The binder covers a mostly helical patch on a DUF6993 domain-containing protein from Arthrobacter, along with the adjoining loops. It is an antibody Fv whose heavy and light chain residues are prefixed H: and L:, numbered sequentially along each chain. Unprefixed residues belong to the target. All structures and binding effects here are computed, and none is measured.

Target sequence: MAARVKTSLTALGNTTKSPNRGQMMQAMLSAGAVKNTVEVSIDKTPTGLAVDAIQSAARVAKECVIGQVRDGKAAVTVLPVLATDLCFVGDQH

Starting design: VH: QVQLVESGGGVVQPGRSLRLSCAASGFDFSKSTMHWIRQSPGKGLEWVAIIFAYGNVTYYADSVKGRFTISRDNSKNTLYLQMNSLRAEDTAVYYCAKYEFSDDDDLEGLTVWGQGTTVTVSS VL: DIQMTQSPSTLSTSVGDRVTITCRASQSVDSFLAWYQQKPGKAPKLLIYKASNLQSGVPSRFSGSGSGTEFTLTISSLQPDDFATYYCQQDDYPLTFGQGTKLEIK

Predicted starting complex, target first:
Amino acid sequence: MAARVKTSLTALGNTTKSPNRGQMMQAMLSAGAVKNTVEVSIDKTPTGLAVDAIQSAARVAKECVIGQVRDGKAAVTVLPVLATDLCFVGDQH
Amino acid sequence: QVQLVESGGGVVQPGRSLRLSCAASGFDFSKSTMHWIRQSPGKGLEWVAIIFAYGNVTYYADSVKGRFTISRDNSKNTLYLQMNSLRAEDTAVYYCAKYEFSDDDDLEGLTVWGQGTTVTVSS
Amino acid sequence: DIQMTQSPSTLSTSVGDRVTITCRASQSVDSFLAWYQQKPGKAPKLLIYKASNLQSGVPSRFSGSGSGTEFTLTISSLQPDDFATYYCQQDDYPLTFGQGTKLEIK
Repeated sequence: MAARVKTSLTALGNTTKSPNRGQMMQAMLSAGAVKNTVEVSIDKTPTGLAVDAIQSAARVAKECVIGQVRDGKAAVTVLPVLATDLCFVGDQH
Repeated sequence: QVQLVESGGGVVQPGRSLRLSCAASGFDFSKSTMHWIRQSPGKGLEWVAIIFAYGNVTYYADSVKGRFTISRDNSKNTLYLQMNSLRAEDTAVYYCAKYEFSDDDDLEGLTVWGQGTTVTVSS
Repeated sequence: DIQMTQSPSTLSTSVGDRVTITCRASQSVDSFLAWYQQKPGKAPKLLIYKASNLQSGVPSRFSGSGSGTEFTLTISSLQPDDFATYYCQQDDYPLTFGQGTKLEIK
């Protein structure tokens, strides 16, 4: 999973430097993630400012494959799921 | 005007091949994820294949895997479906459709469909 | 593959009636469910996405609800233009559609 996510986000980063939430979801699905295992981080701070980079995650067993594209550069890391069995802790808008 | 127009349907014998085309206009085709979806009286609406905008990654329904190939030419704003080893159960109306990944309202769905092209596989 | 089952298959109804169509998934799809309207000789048209969100240009008499395995499309007061076939679709790959519900004039 992590290698496919890195490939997908690299391809996305070649076309856009700061992908939006829909583009991040699209890239995770193209990597083969199951849609209901995908989480995408918020795109604005609580004060309404745009976040520096949107992150996306695919849950695989008890791990999260977390990716971002910053200035067109893809980065991927693997972390354990939270106690909630989710990858992110976030407020709904 | 956002528009998709399919062509290349017809009547063919089992075991033959056919290539469908889908001409896109009114949107940035190169940034769009595209699908083929077919509809028949026996199986209703059935997803066939997807091609993603970035990296041109493809996935297929099991019923067509190994026989059908989805592809795109971004310089011509055209989506293709190469259908080989056609069978009677491939008889359907074939639609191309644009899948929307919109940021503004988190829209995710098949928002634009063509008119369809009919493929009949018959002895 | 996730099977989608709609009920009823056909519904005879009158202008002004409240219409309810049910869609059931064989396993949870969370809220990733869409509803489409199709008239004869035309492609399907997206009505509802993510279970309850109304697509732009769709009349407010249409609404969707549900999550997990059970979903409902409601038309609060049926209009003449609403006689058509309605499909649900779950949004995990492979995408799968319900068999359809045909609304007919009583």

At the start, the heavy chain lies along the helix bearing Gln26, Leu29 and Ser30, and both chains meet Lys35. Each trial mutates the baseline, the best design so far.

Does L:Phe32→Ile, in CDR-L1, give a binder at least as good as the baseline? No, it is predicted to fall short. The phenyl ring rests against Lys35 and Asn36, whereas isoleucine only grazes Lys35, and L:Asp92 loses its hydrogen bond to that residue's backbone. The shorter, branched side chain probably cannot cover the same surface.

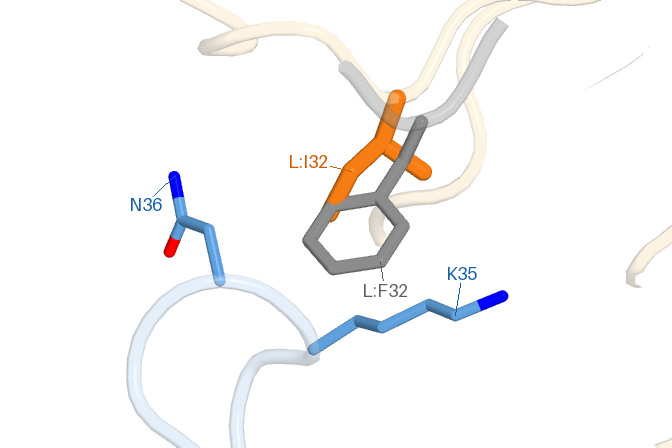
L:Phe32→Ile beside Lys35 and Asn36, with the old side chain gray, the new one orange and target residues blue. In every panel, a dashed line is a polar contact in that particular model; the description keeps to bonds found in a majority of the models.

Does H:Thr33→Leu, in CDR-H1, weaken the hold on the target? Yes, the predicted hold is far weaker. Threonine hydrogen-bonds to Gln26, but the variant has no reliable pose from which to read contacts. Leucine is larger and lacks a hydroxyl, so lost bonding and crowding are both plausible causes.

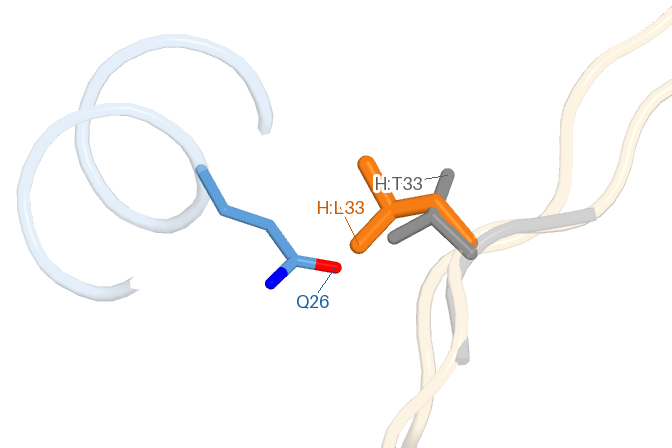
H:Thr33→Leu near Gln26, with the variant laid onto the earlier design's pose.

Is the combination of H:Val57→Thr, H:Asp104→Tyr and L:Asp92→Asn an upgrade? Yes, a predicted upgrade, and it becomes the baseline. In CDR-H2, threonine keeps valine's shape and its packing on Ser30 while adding a hydrogen bond to that residue's backbone. In CDR-H3, H:Tyr104 brushes Arg21 and His93, where aspartate had no steady contact. In CDR-L3, L:Asn92 gives up the bond to the Lys35 backbone. Elsewhere, the H:Thr33 backbone gains a bond to Gln26. Better polar pairing along the helix may help, but no mutation can be credited alone.

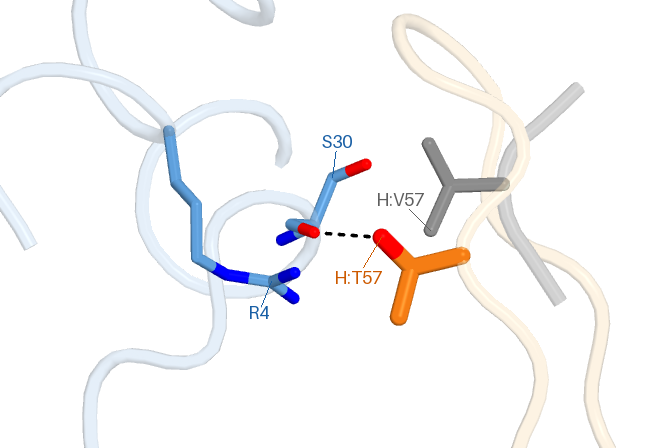
H:Val57→Thr with Arg4 and Ser30.

How do H:Asp103→Leu, L:Asp30→Tyr and L:Phe32→Leu together affect binding strength? Predicted strength decreases. H:Leu103 in CDR-H3 still lies against Asn20, L:Tyr30 in CDR-L1 makes fuller contact with Asn36, and L:Leu32 still meets Lys35 and Asn36. These contacts do not explain the decline, although H:Tyr54 does lose its hold on Ala11, Gln26 and Ser30 while regaining Thr15.

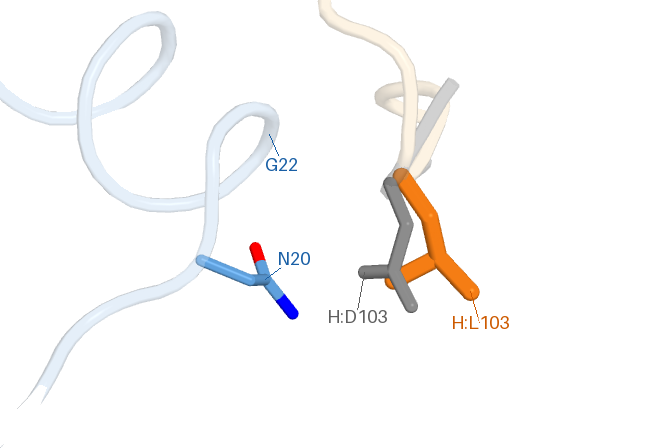
H:Asp103→Leu with Asn20 and Gly22.

Does H:Phe101→Tyr, in CDR-H3, at least match the baseline? No, the prediction puts it below. Phenylalanine sits against Gly22, Met25, Gln26 and Leu29. Tyrosine loses Leu29, and L:Tyr93 comes away from Lys35. The added hydroxyl is probably a poor fit beside the nonpolar methionine and leucine.

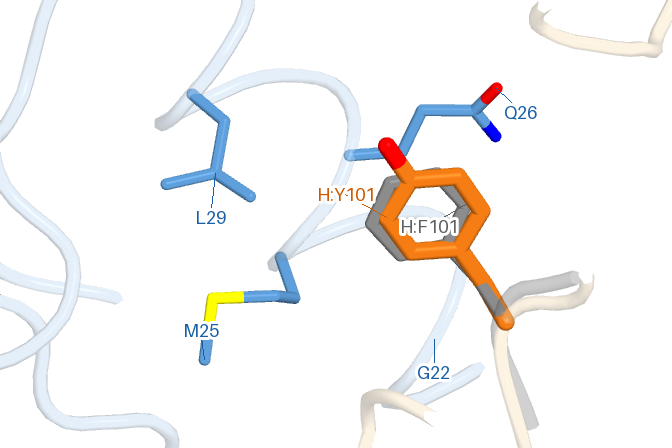
H:Phe101→Tyr among Gly22, Met25, Gln26 and Leu29.

Do H:Thr33→Ile, H:Tyr59→Gly and H:Phe101→Trp loosen the grip? Yes, the modelled grip is much looser, and no dependable pose emerges. The mutations remove the hydroxyl that serves Gln26, strip a CDR-H2 ring lying near Leu29 and Gly32, and enlarge the ring against Met25. Any could contribute, though the collapse resembles the earlier one with a nonpolar residue at H:33.

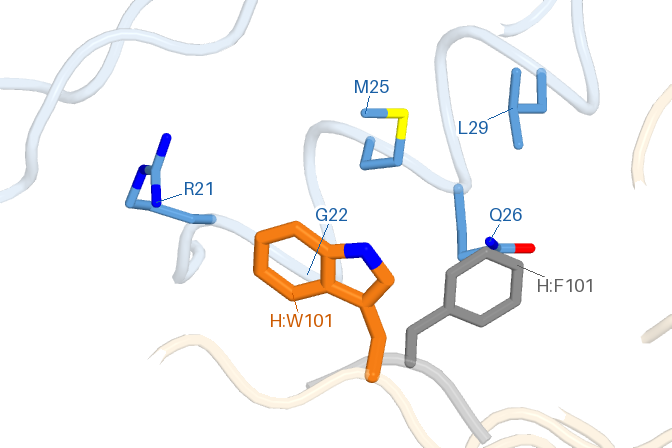
H:Phe101→Trp with Arg21, Gly22, Met25, Gln26 and Leu29.

Is L:Pro94→Tyr, in CDR-L3, an upgrade? Yes, it is computed to be one, and it is carried forward. Neither residue touches the target steadily, so the effect appears indirect. L:Asn92 gains a backbone-to-backbone bond with Lys35, L:Asp30 settles against Asn36, and H:Tyr59 bonds to the Ser30 backbone, while H:Tyr54 and H:Thr57 lose their bonds to Ser30. Removing proline's rigid ring may let the loop seat better.

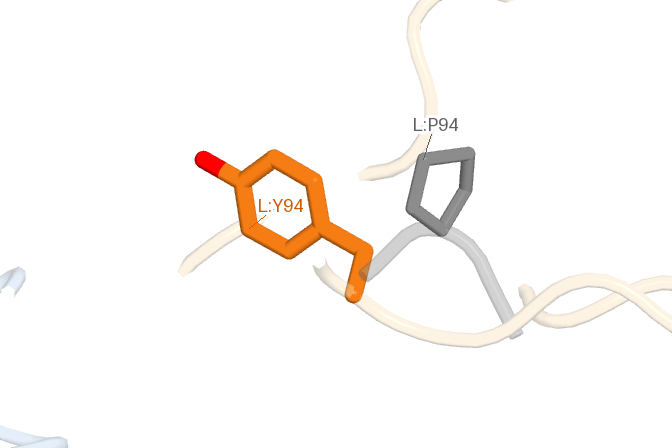
L:Pro94→Tyr, with no target residue close enough to be drawn.

What do H:Lys31→Asp, H:Gly55→Ala and L:Tyr93→Arg do to binding strength? Predicted strength increases, and all three join the baseline. H:Asp31 in CDR-H1 skims Gln26, as lysine did. The new methyl of H:Ala55 in CDR-H2 extends a light touch on Ala11 to Ser8 and Ser30. L:Arg93 in CDR-L3 lies against Val34, as tyrosine did. H:Tyr54 regains Thr15, but H:Asp106 loses its salt bridge to Arg21, and H:Asp103 approaches the like-charged Asp43. These mixed changes leave the source of the gain unclear.

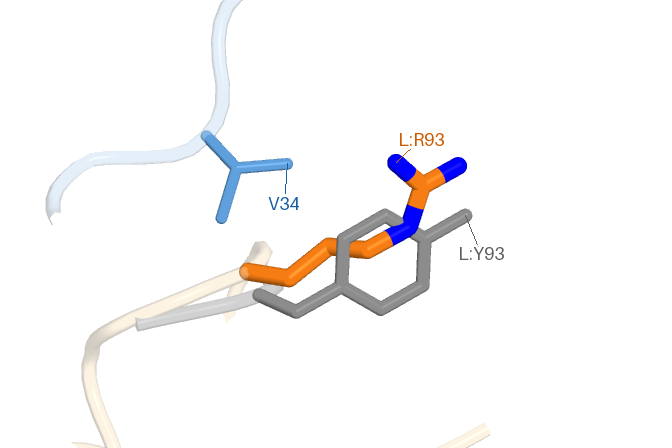
L:Tyr93→Arg beside Val34.

Does a variant with H:Phe52→Tyr, H:Thr57→Tyr and L:Asp91→Met clear the bar set by the baseline? No, it is predicted to fall far short. H:Tyr52 in CDR-H2 keeps Leu29 and Ser30, while H:Tyr57 trades a hydrogen bond to Ser30 for packing on Arg4, Thr7 and Ser30. In CDR-L3, neutral methionine cannot keep aspartate's salt bridge to Lys35. The pose shifts, and H:Tyr99 and H:Glu108 also lose Lys35. Leaving that positive charge without partners is a likely cost, though the added bulk may matter too.

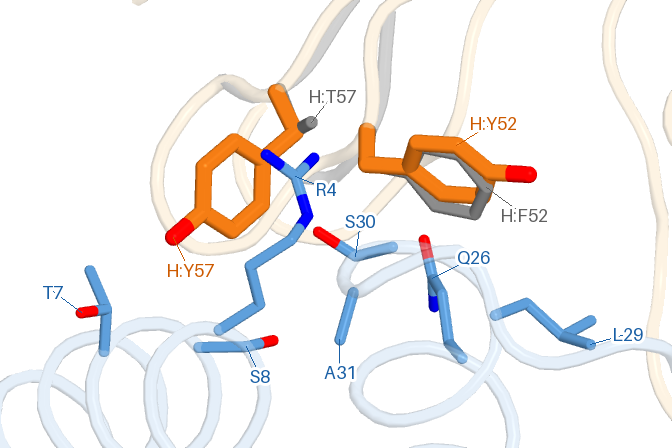
H:Phe52→Tyr and H:Thr57→Tyr with Arg4, Thr7, Ser8, Gln26, Leu29, Ser30 and Ala31.

Do H:Tyr59→Asn, L:Phe32→Ala and L:Asn92→Ile reduce the hold? Yes, the expected hold is reduced. Asparagine no longer reaches the backbone of Ser30 and Gly32, and alanine leaves Lys35 and Asn36 uncovered. L:Ile92 keeps the backbone bond to Lys35 and still leans on Asn36, but loses the hydrogen bond there. New bonds from H:Asp31 to Gln23 and Gln26 apparently do not compensate.

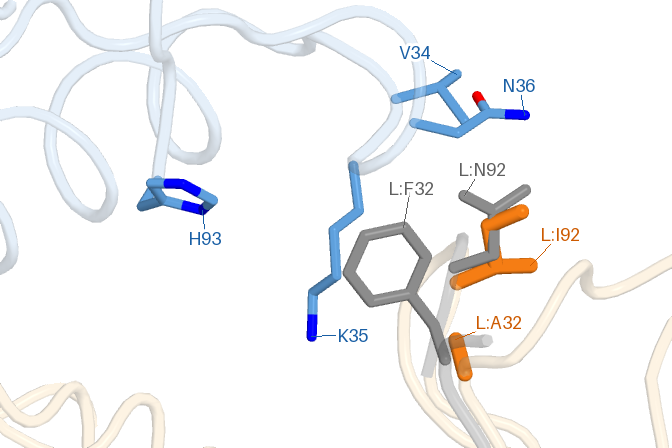
L:Asn92→Ile and L:Phe32→Ala with Val34, Lys35, Asn36 and His93.

Are H:Thr57→Lys, H:Tyr99→Phe and L:Asp91→Glu together an upgrade? No, a predicted downgrade. Lysine touches Ser30 without threonine's hydrogen bond, and H:Phe99 in CDR-H3 lacks the hydroxyl that bonded to Lys35. Glutamate preserves the salt bridge, though with a longer arm. The missing hydroxyls may matter, but the trial cannot separate the three mutations.

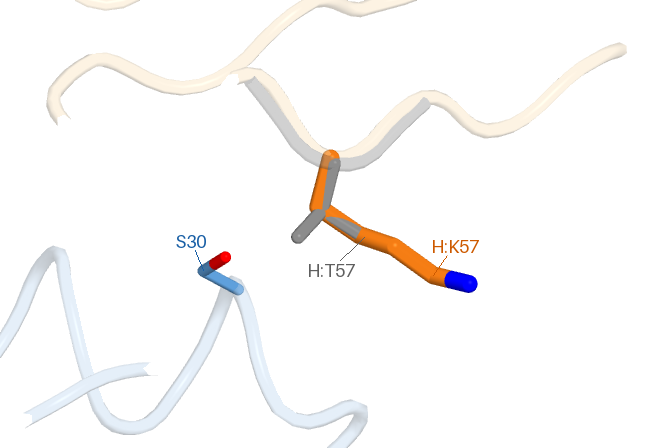
H:Thr57→Lys beside Ser30.

What is the impact of H:Phe52→Val on binding strength? Predicted strength drops sharply. The ring lies across Leu29 and Ser30, while valine meets Gln26 and Ser30 and misses Leu29. H:Tyr54 also shifts from Thr15 toward Gln23 and Gln26. This lone mutation suggests that a large nonpolar side chain covering Leu29 is central to the interface.

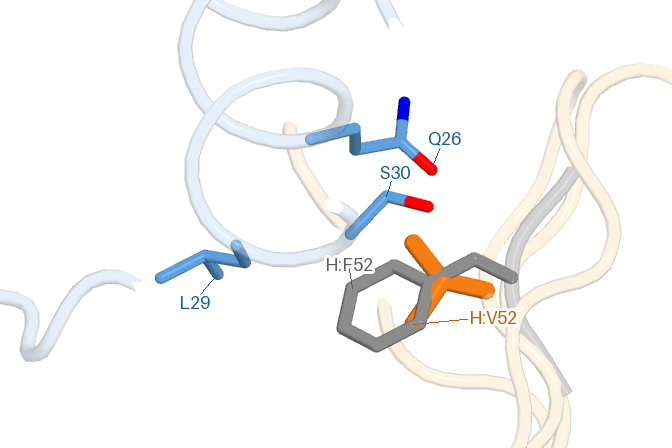
H:Phe52→Val with Gln26, Leu29 and Ser30.

Does the design with H:Ser32→Gly, H:Phe52→Leu and L:Arg93→Lys keep up with the baseline? No, it is predicted to lag far behind, without a trustworthy pose. Beforehand, the CDR-H1 serine just brushes Gln26, the phenylalanine covers Leu29 and Ser30, and the arginine meets Val34. Given the valine result, losing the ring is the leading suspect, although glycine could also loosen its loop.

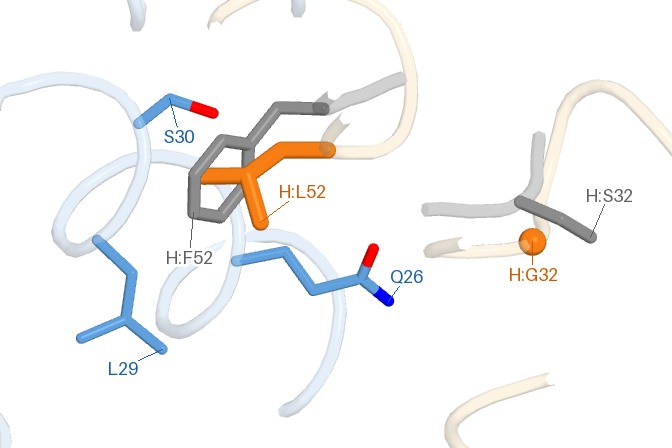
H:Phe52→Leu and H:Ser32→Gly with Gln26, Leu29 and Ser30.

Do H:Tyr99→His, H:Asp106→Thr and L:Arg93→Lys weaken the hold? No, the computed hold is about the same, and the baseline stays. Histidine loses the bond to Lys35, threonine in CDR-H3 drops a faint contact with His93, and lysine still packs against Val34. H:Tyr104 settles onto Arg21 and Asp43, perhaps offsetting these losses and that of the H:Phe101 contact with Met25. The H:Tyr99 bond thus seems dispensable, at least in this setting.

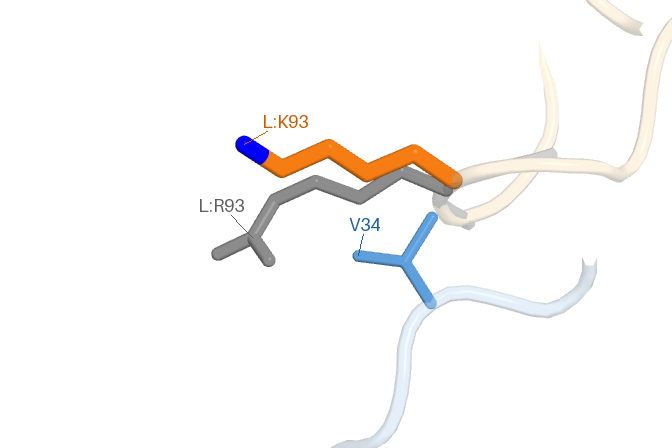
L:Arg93→Lys beside Val34.

Is H:Ser32→Val an upgrade? No, the prediction makes it more of a sidegrade, so serine stays. Its slight contact with Gln26 disappears, as does the H:Thr33 backbone bond, while H:Phe52 gains contact with Gln26. The serine side chain appears to contribute little directly.

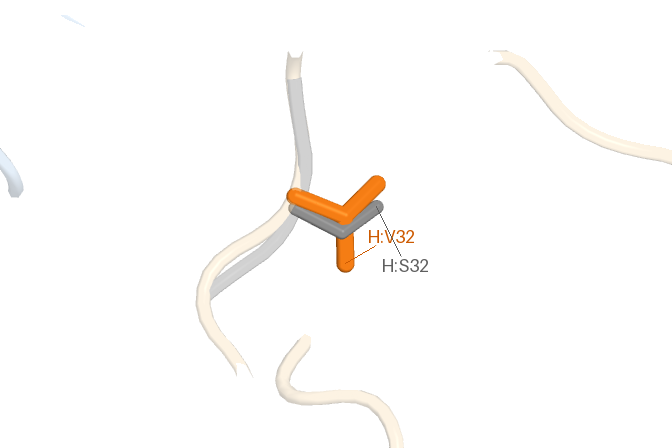
H:Ser32→Val, with no target residue close enough to be drawn.

The best design overall carries H:Lys31→Asp, H:Gly55→Ala, H:Val57→Thr, H:Asp104→Tyr, L:Asp92→Asn, L:Tyr93→Arg and L:Pro94→Tyr. It is predicted to bind far better than the start, with a confidently modelled interface.

Final design: VH: QVQLVESGGGVVQPGRSLRLSCAASGFDFSDSTMHWIRQSPGKGLEWVAIIFAYANTTYYADSVKGRFTISRDNSKNTLYLQMNSLRAEDTAVYYCAKYEFSDYDDLEGLTVWGQGTTVTVSS VL: DIQMTQSPSTLSTSVGDRVTITCRASQSVDSFLAWYQQKPGKAPKLLIYKASNLQSGVPSRFSGSGSGTEFTLTISSLQPDDFATYYCQQDNRYLTFGQGTKLEIK

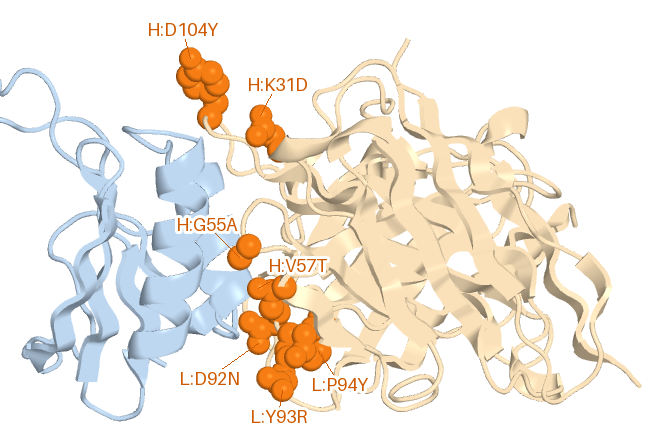
The whole final complex, with the target pale blue, the binder pale orange and side chains that differ from the start as orange spheres.

Against this target, the predictions favor phenylalanines at H:52 and H:101 to cover Leu29 and its helical neighbors, and a small hydroxyl-bearing residue at H:33 for Gln26. They favor acids at L:91 and H:108 around Lys35, with an aromatic ring at L:32 over Lys35 and Asn36. The best design also bonds to Ser30 through H:Thr57 and H:Tyr59, and to Lys35 and Asn36 through L:Asn92, although these side chains are never tested alone. Tyrosine is preferred to proline at L:94, apparently through the loop's shape, while H:32 accepts valine. The predictions disfavor bulky nonpolar residues at H:33, smaller side chains at H:52 or L:32, a hydroxyl on the H:101 ring, and combinations that strip Lys35 of its acidic partners.